# Side-chain swaps in a minibinder against 3-oxoacyl-ACP reductase

The starting design is a 65-residue minibinder that rests two helices and a C-terminal strand against a bacterial 3-oxoacyl-ACP reductase. All structures and binding outcomes here are computed predictions, not assay measurements.

Target sequence: MINFGSISGQRAEAGAAAYSATKGAVHAWTRSSAGAWGADNIRVNAILPAMHTPMSRTAGKHLNEEQLNERYWRNYHGIALGRDYGDPDKDLGPVMVFLASDASHFITGQLLPVDGGQTNVR

Starting design: GKTYEEYFDEMVEELREIFKEFYGDDPENEEEFEFYVKLVEKYVPEEKRKKVRVFIIVLLFFFSQ

This is the structural model for those sequences.
Amino acid sequence: MINFGSISGQRAEAGAAAYSATKGAVHAWTRSSAGAWGADNIRVNAILPAMHTPMSRTAGKHLNEEQLNERYWRNYHGIALGRDYGDPDKDLGPVMVFLASDASHFITGQLLPVDGGQTNVR
Amino acid sequence: GKTYEEYFDEMVEELREIFKEFYGDDPENEEEFEFYVKLVEKYVPEEKRKKVRVFIIVLLFFFSQ
């Protein structure tokens, strides 16, 4: 949760670096394990979701109008499909089923955003 | 050879360590991580995977901006 007015430049840049580093590490691990485990017919793919969670829903209940507007522009405005985070059961569950199915049998080692076209993710 | 459960547990532990490396031991991050692990278990139950070469995984998101 970023306070747009007081820490925008430094916190956003620091948060972006941590996110990029984590994404890089997960991607490297995903490709390595996919390569190592492919002989055992294990596929390994990672998802980058933009989804509401129990904590994000609880946090939103206590925000005033100004805070809700700040949250919208920070988190949701960049999401092309609906300008909101997705619902884990409706928007992510089916993707998990697909990746676990034979329909995706030739997909491994991949990093897949499931984020409604979010523009602030690198 | 390893079972799917053993591969899954190994994966979950490795990803947990990666997240801890960059985000620390923040309890909120741990809850988010566990939420997604449980979501994978909900949609990709162990039973379905015994006979096929599966797969899988989840997760990363923690988008902080």
């Amino acid at each position: 949760m970023i306070n747009f007015g007081s820490i925008s430049g430094q916190r956003a840049e620091a948060g972006a670096a941590a996110y990029s580093a984590t994404k890089g590490a997960v991607h490297a691990w995903t490709r390595s394990s996919a390569g190592a485990w492919g002989a055992d017919n294990i596929r390994v793919n990672a998802i980058l979701p933009a989804m509401h969670t129990p904590m994000s829903r609880t946090a939103g209940k206590h925000l005033n109008e100004e805070q809700l507007n700040e949250r919208y522009w920070r988190n949701y405005h960049g999401i092309a499909l609906g300008r909101d985070y997705g619902d884990p059961d409706k928007d992510l569950g089916p993707v998990m089923v697909f990746l676990a199915s034979d329909a995706s049998h030739f997909i491994t080692g991949q990093l897949l955003p499931v984020d409604g076209g979010q523009t602030n993710v690198r | 050879g390893k079972t799917y459960e053993e591969y899954f547990d190994e994966m979950v532990e490795e990803l947990r360590e990666i997240f801890k490396e960059f985000y620390g031991d923040d309890p909120e991050n741990e809850e988010e991580f566990e939420f997604y692990v449980k979501l994978v278990e909900k949609y990709v139950p162990e039973e379905k995977r015994k006979k096929v070469r599966v797969f899988i995984i989840v997760l990363l998101f923690f988008f902080s901006q």

Binder helix 1 lies along the target surface running from Ala18 through Trp29 to Trp37. Helix 2 covers target Thr53 to Met55 and the helical face from Pro88 to Val97. The binder's strand makes a backbone hydrogen bond to target Asn45. Each design is built on the best one so far, called the reference, and compared with it.

## 1. Tyr7→Arg + Phe35→His

Predicted binding strength for Tyr7→Arg + Phe35→His is lower than for the reference. Arg7 still touches target Trp37 but loses the tyrosine's contact with target Ile42 and its hydrogen bond to Asp40. Where Phe35 spans target Thr53, Pro54 and Pro88, histidine reaches only Pro54, and the binder shifts. The more polar side chains probably cover these patches less well. Neither swap is kept.

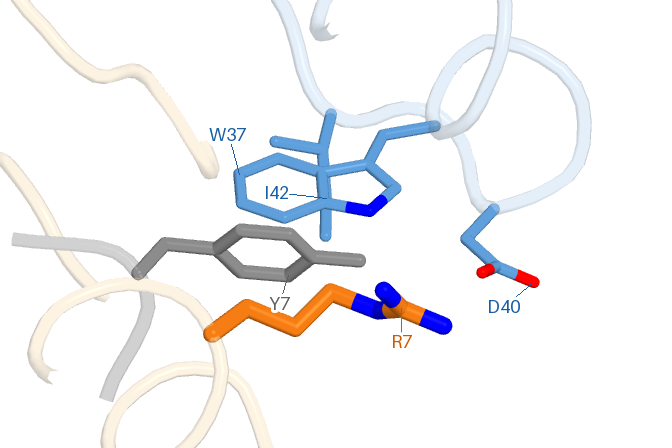
Tyr7→Arg beside target Trp37, Asp40 and Ile42 (blue), with the old side chain (gray) overlaid on the pose of the new one (orange). Throughout, dashed lines are the polar contacts of just the one model drawn; the discussion ignores those that don't recur across predictions.

## 2. Leu39→Asp + Phe63→Tyr

In the Leu39→Asp + Phe63→Tyr design, the modeled association is much weaker than in the reference. Leu39 sits against target Pro88, Leu92 and Met96, whereas aspartate finds no lasting contact, plausibly because a charge suits this nonpolar patch poorly. Tyr63 gives up the phenylalanine's packing against target Tyr19 and Val121 for glancing contacts, and the binder moves. The reference stands.

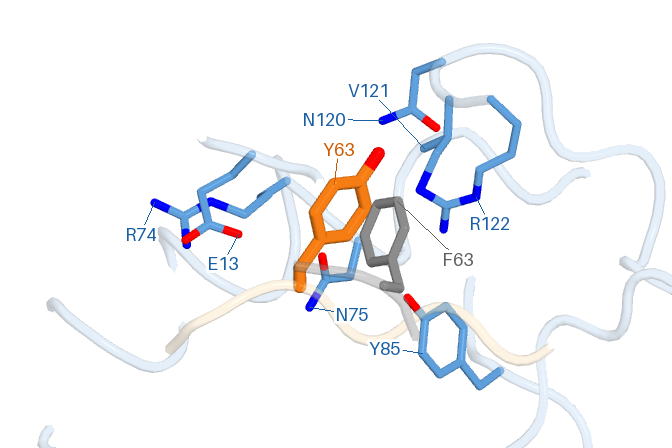
Phe63→Tyr near target Glu13, Asn75, Tyr85, Val121 and Arg122, with the old binder overlaid on the new pose.

## 3. Tyr23→Met + Glu31→Asp

Per the model, Tyr23→Met + Glu31→Asp probably leaves recognition of the target intact. Methionine covers target Ala18 and Thr22 as tyrosine does, suggesting that this contact does not require a ring. Asp31 reaches target Met55, where Glu31 has no stable partner, but the design shows no clear gain and is not carried forward.

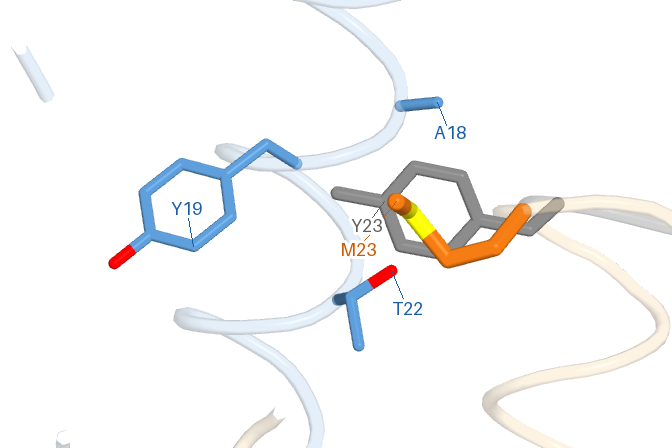
Tyr23→Met beside target Ala18, Tyr19 and Thr22.

## 4. Glu10→Gln + Gln65→Asn

With Glu10→Gln + Gln65→Asn, predicted binding improves on the reference. Gln10 keeps the contact with target Trp37 while shedding a charge. The backbone of Asn65 hydrogen-bonds to target Arg74, which Gln65 only brushes. Binder Glu14 gains a hydrogen bond to target Trp29, and binder Leu15 moves from target Val26 onto that same ring, though some packing is lost elsewhere. Either swap could be responsible, and both enter the reference.

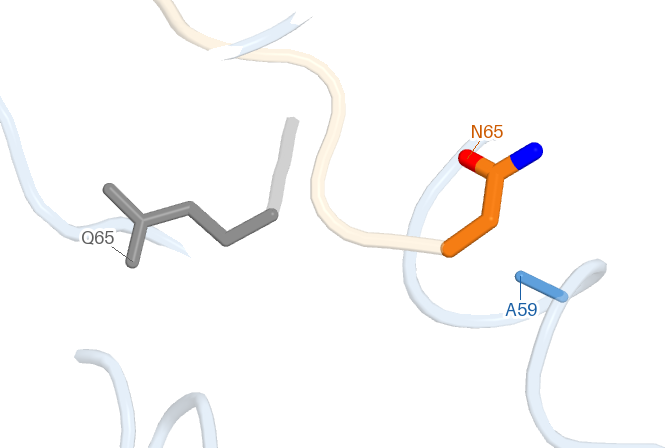
Gln65→Asn with target Ala59, the old binder overlaid on the new pose.

## 5. Val54→Gln + Val58→Tyr

When Val54→Gln + Val58→Tyr is modeled, the complex is destabilized. Val54 only grazes target Arg43, whereas glutamine hydrogen-bonds to target Arg43 and Asn45 and touches Leu99. Position 58 stays in marginal contact with target Ile47. These contacts do not explain the decline, although removing two strand-favoring valines may contribute. The swaps are dropped.

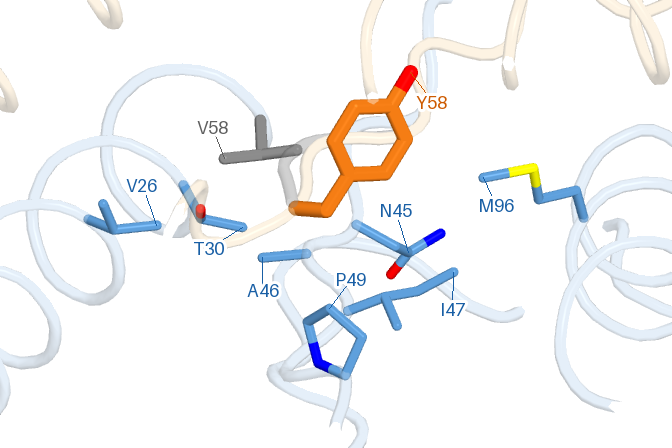
Val58→Tyr among target Val26, Thr30, Ile47, Pro49 and Met96.

## 6. Val54→Ile + Val58→Ser

If Val54→Ile + Val58→Ser is made, the binder is expected to bind worse. Ile54 skims target Arg43 and Leu99, and Ser58, like the valine, hardly reaches target Ile47. Binder Leu15 slips from target Trp29 back to Val26. The contacts offer little explanation, but this design and the previous one share the loss of Val58. The reference is unchanged.

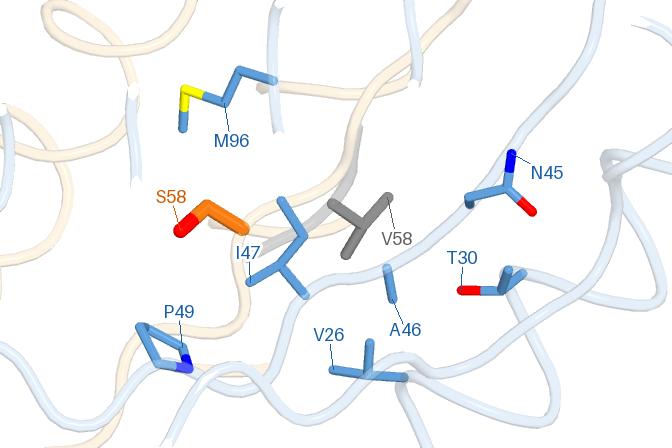
Val58→Ser among target Val26, Thr30, Ile47, Pro49 and Met96.

## 7. Phe35→Leu + Phe55→Tyr

Computed binding strength for Phe35→Leu + Phe55→Tyr is far lower than for the reference. Leucine keeps only a trace of the ring's contact with target Thr53, Pro54 and Pro88, and binder Glu32 loses its hydrogen bond to target Thr53. Tyr55 settles against target Arg43 and Ala100, where Phe55 only skirts Arg43. As in design 1, the proline-rich patch may need a broad nonpolar ring, though the tyrosine could also be costly. Neither swap is retained.

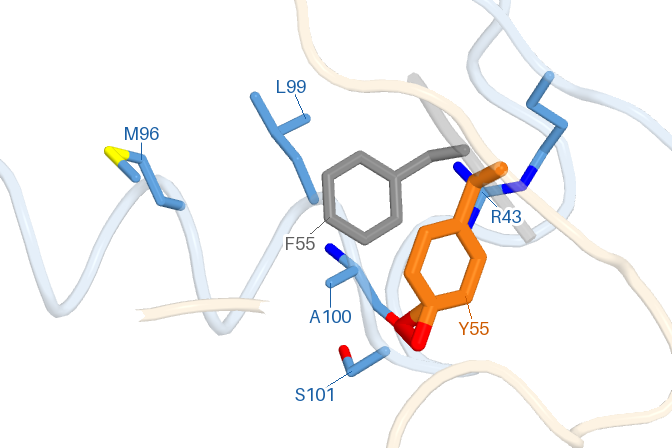
Phe55→Tyr near target Arg43, Met96, Leu99, Ala100 and Ser101.

## 8. Glu28→Phe + Phe55→Tyr

In the Glu28→Phe + Phe55→Tyr design, the predicted interaction is weaker than in the reference. Glu28 rests on target Met55, but phenylalanine leaves it for faint contacts with target Phe4 and Ser6, perhaps exposing a greasy ring to solvent. Tyr55 again meets target Ala100 and adds a backbone hydrogen bond with target Met1. The pair is set aside.

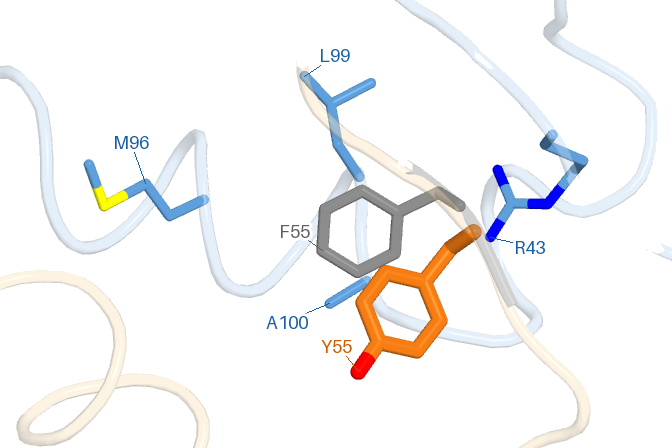
Phe55→Tyr near target Arg43, Met96, Leu99 and Ala100.

## 9. Val52→Ala + Ile57→Val

Per the model, Val52→Ala + Ile57→Val probably enhances recognition of the target. Ala52 sits against target Ala100, which valine scarcely reaches. Ile57 lies only loosely beside target Asn45 and Ile47 in the reference, whereas Val57 forms backbone hydrogen bonds with them and contacts target Ala46. Smaller side chains plausibly let the binder's strand approach closely enough to pair with the target's. Both swaps are carried forward.

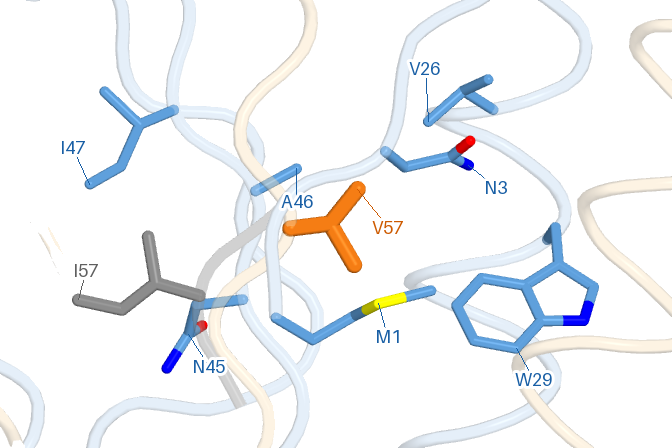
Ile57→Val with target Asn45, Ala46 and Ile47, alongside Val26 and Trp29.

## 10. Val54→Ile + Leu60→Ser

For Val54→Ile + Leu60→Ser, computed binding improves relative to the reference. Ile54 keeps the valine's contacts with target Arg43 and Ala100 and extends to Leu99. Position 60 exchanges a backbone hydrogen bond to target Ser6 for backbone pairing with target Phe4 and contact with Pro49. A small serine may fit more easily between the target's strands. Ile54 also appears in design 6, with a different partner, reference and outcome, so its own contribution is unresolved. This design becomes the reference.

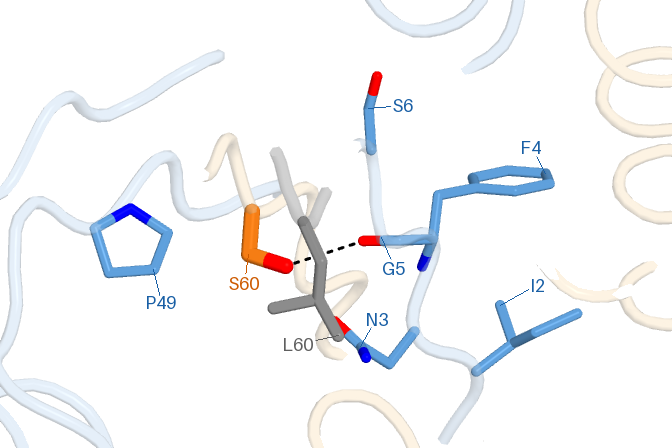
Leu60→Ser beside target Ile2 through Ser6 and Pro49.

## 11. Glu14→Asp + Phe33→Met

When Glu14→Asp + Phe33→Met is modeled, the stability of the complex is essentially unaffected. Aspartate preserves the glutamate's hydrogen bond and packing with target Trp29, and methionine replaces the ring against target Asn3. Each new side chain appears able to do the old one's job. The reference stays in place.

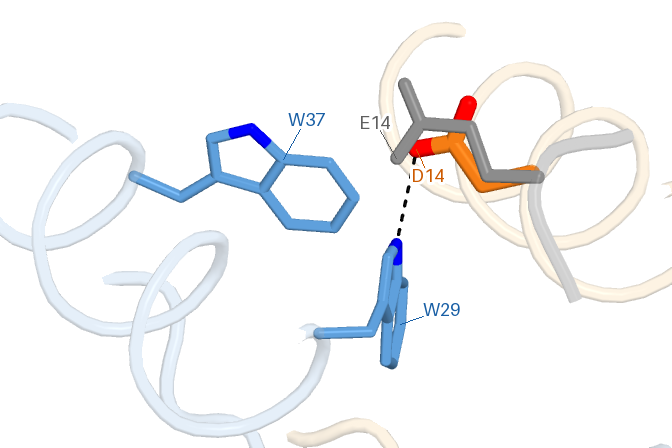
Glu14→Asp beside target Trp29 and Trp37.

## 12. Phe55→Ala + Phe62→Ser

If Phe55→Ala + Phe62→Ser is made, the binder is predicted to bind far worse. In the current reference, Phe55 nestles among target Trp37, Ile42 and Val44. Alanine keeps the backbone pairing with target Arg43 and Asn45, but its packing shrinks to Val44. Ser62 loses the ring's contacts with target Ile7, Met55 and Ser56, and its backbone partner changes from target Ser6 to Gly9. Backbone pairing apparently cannot replace buried aromatic surface. Both swaps are discarded.

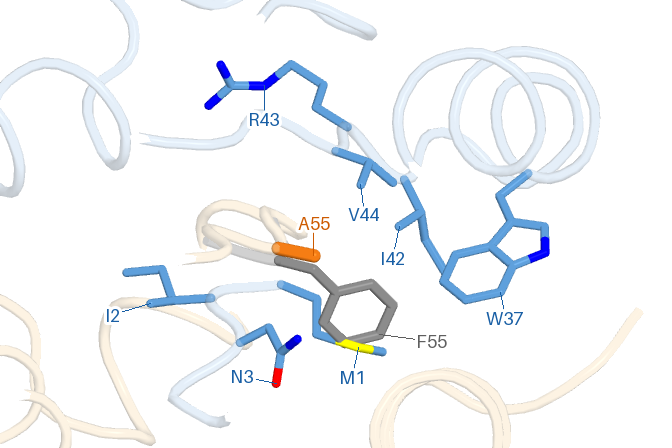
Phe55→Ala among target Trp37, Ile42, Arg43 and Val44.

## 13. Ile18→Val + Tyr43→Ile

Modeled binding strength for Ile18→Val + Tyr43→Ile falls far below that of the reference. Tyr43 lies across target Gly93, Met96 and Val97 and hydrogen-bonds to the side chain and backbone of target Asp89. Isoleucine retains only the Gly93 and Met96 contacts. Val18 loses firm contact with target Ala25 and Trp29, and the binder changes position. Both replacements seem too short for their sites, and neither is kept.

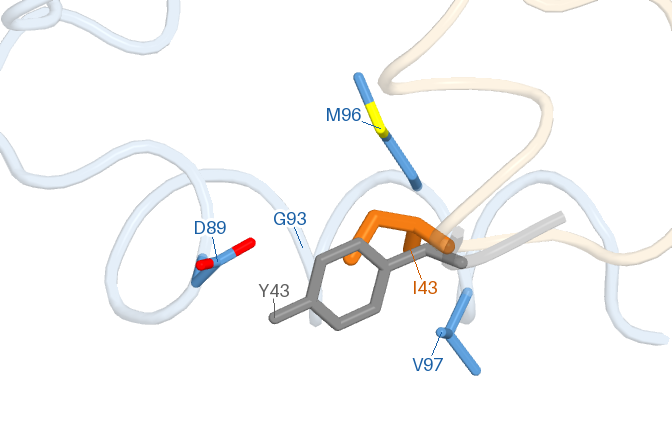
Tyr43→Ile facing target Asp89, Gly93, Met96 and Val97.

## 14. Phe55→Met + Leu59→Gly

In the Phe55→Met + Leu59→Gly design, the computed hold on the target is much weaker than in the reference. Leu59 fills a site lined by target Phe4, Tyr19, Thr22, Lys23 and Val26 and pairs with the backbone of target Ile47. Glycine does neither. Met55 leaves the phenylalanine's site for the target's N-terminus and Trp29 as the binder shifts. An emptied pocket and a more flexible strand are likely causes. The reference stands.

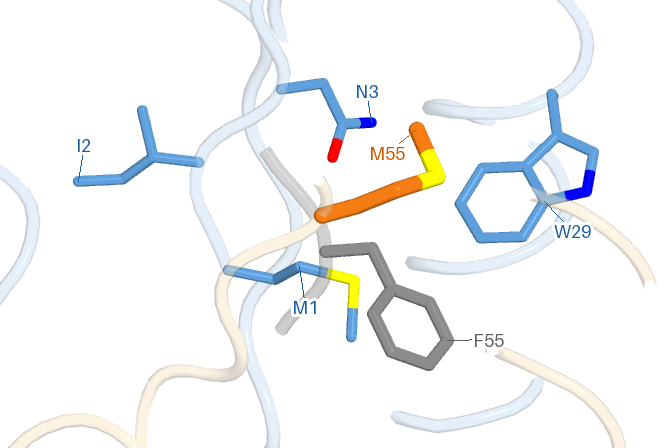
Phe55→Met near target Met1, Ile2, Asn3 and Trp29, with the old binder overlaid on the new pose.

## 15. Tyr43→Phe + Phe55→Tyr

Per the model, Tyr43→Phe + Phe55→Tyr probably impairs recognition severely. Both rings keep their packing partners, but Phe43 lacks the hydroxyl and no longer hydrogen-bonds to target Asp89. Tyr55 brings a hydroxyl to the nonpolar site at target Trp37, Ile42 and Val44 and loses backbone pairing with target Asn45. Hydroxyl placement therefore seems to matter, although the two effects cannot be separated. The swaps are dropped.

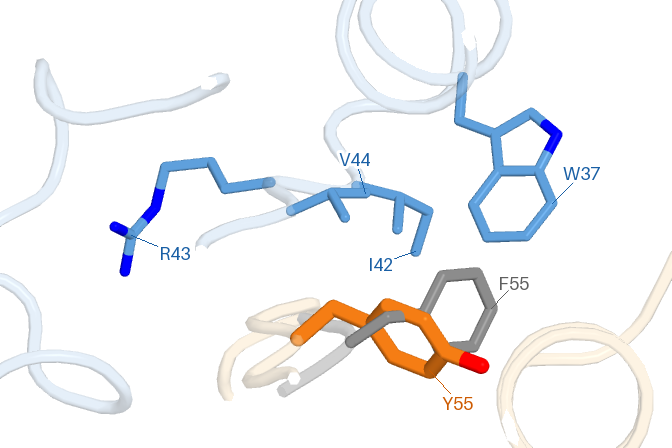
Phe55→Tyr among target Trp37, Ile42, Arg43 and Val44.

## 16. Phe55→Ala + Phe63→Leu

With Phe55→Ala + Phe63→Leu, predicted binding deteriorates sharply. Ala55 again holds its backbone pairing while losing target Trp37 and Ile42. Leu63 stays on target Arg74 but trades Arg122 for Ala12. The parallel with design 12 points to the missing ring at binder position 55, without clearing the leucine. The reference is unchanged.

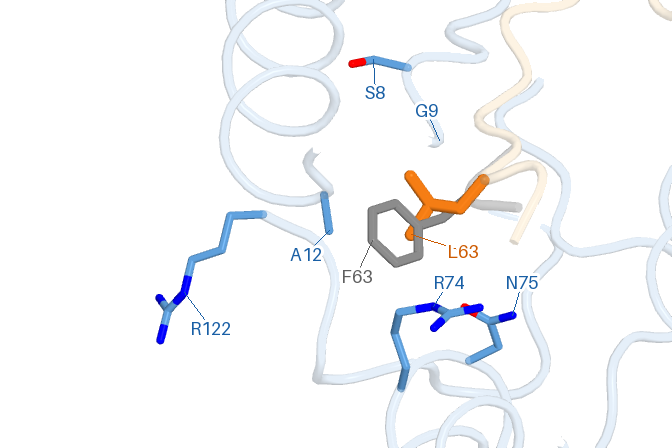
Phe63→Leu near target Ala12, Arg74, Asn75 and Arg122.

## 17. Phe33→Asn + Tyr43→Lys

When Phe33→Asn + Tyr43→Lys is modeled, the complex is strongly destabilized. Lysine forms a salt bridge with target Asp89 and still bonds to its backbone, but loses target Met96 and Val97. Position 33 moves from target Asn3 to Ser6 and Ile7, and the displaced binder loses its hydrogen bonds to target Asp40. Charge pairing seems a poor substitute for the tyrosine's packing. Neither swap is adopted.

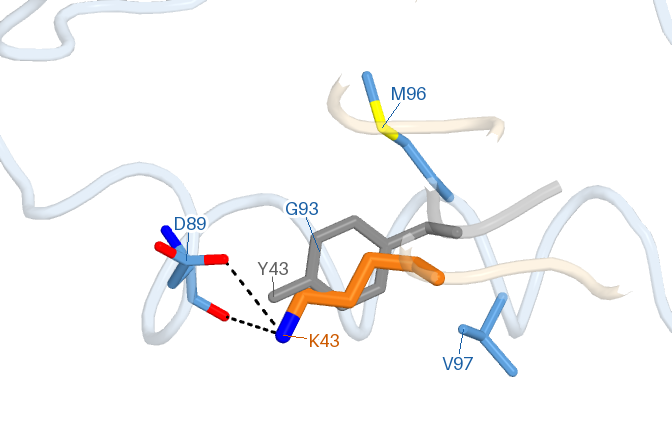
Tyr43→Lys facing target Asp89, Gly93, Met96 and Val97.

## 18. Tyr43→Asn + Val58→Ser

If Tyr43→Asn + Val58→Ser is made, the binder is expected to bind much worse. Of the tyrosine's partners, Asn43 keeps only target Gly93. In this reference, Val58 contacts target Met1, Asn3 and Pro49 and pairs with the backbone of target Ile2 and Phe4. Serine merely brushes target Phe4 and Gly5. The binder shifts, probably because helix and strand lose their footing together, and the swaps are not kept.

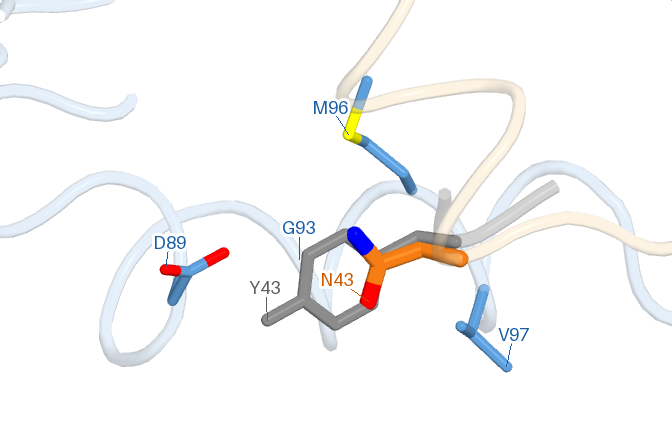
Tyr43→Asn facing target Asp89, Gly93, Met96 and Val97.

## The resulting binder

Design 10 is the best overall, carrying Glu10→Gln + Val52→Ala + Val54→Ile + Ile57→Val + Leu60→Ser + Gln65→Asn. Its predicted binding is far better than that of the starting design, and its interface is modeled with confidence.

Final design: GKTYEEYFDQMVEELREIFKEFYGDDPENEEEFEFYVKLVEKYVPEEKRKKARIFIVVLSFFFSN

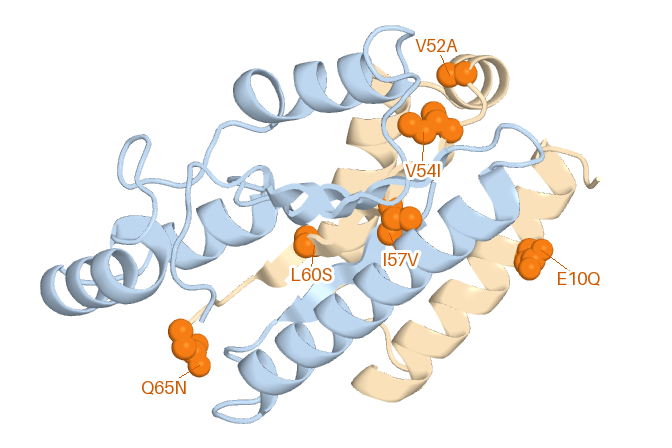
The whole final complex, with the target pale blue, the binder pale orange and the side chains that differ from the start as orange spheres.

## What this target wants from a binder

The predictions favor a binder strand that pairs with two target strands, Ile2 to Ser6 and Arg43 to Ile47, while helices cover the neighboring nonpolar surfaces. Because every design changes two residues, preferences at single positions are inferences.

In and near the binder's strand, the favored pattern combines compact residues where the chains come close (Ala52, Val57 and Ser60) with hydrophobic anchors. Phe55 meets target Trp37, Ile42 and Val44, Leu59 fills the site around target Tyr19 and Val26, and Phe62 covers target Ile7 and Met55. Valine fares better at binder position 58 than either tyrosine or serine.

On binder helix 2, the predictions favor Tyr43, which alone among the residues tried combines hydrogen bonding to target Asp89 with packing against target Met96 and Val97. They also favor Phe35 over target Pro54 and Pro88, and Leu39 against target Leu92 and Met96. Binder positions 14, 23 and 33 tolerate replacements that preserve their contacts.

The changes to avoid, according to the predictions, are shrinking the anchors, placing a charge at binder position 39, and removing the hydroxyl at position 43 while adding one at 55. New polar contacts alone do not ensure better predicted binding.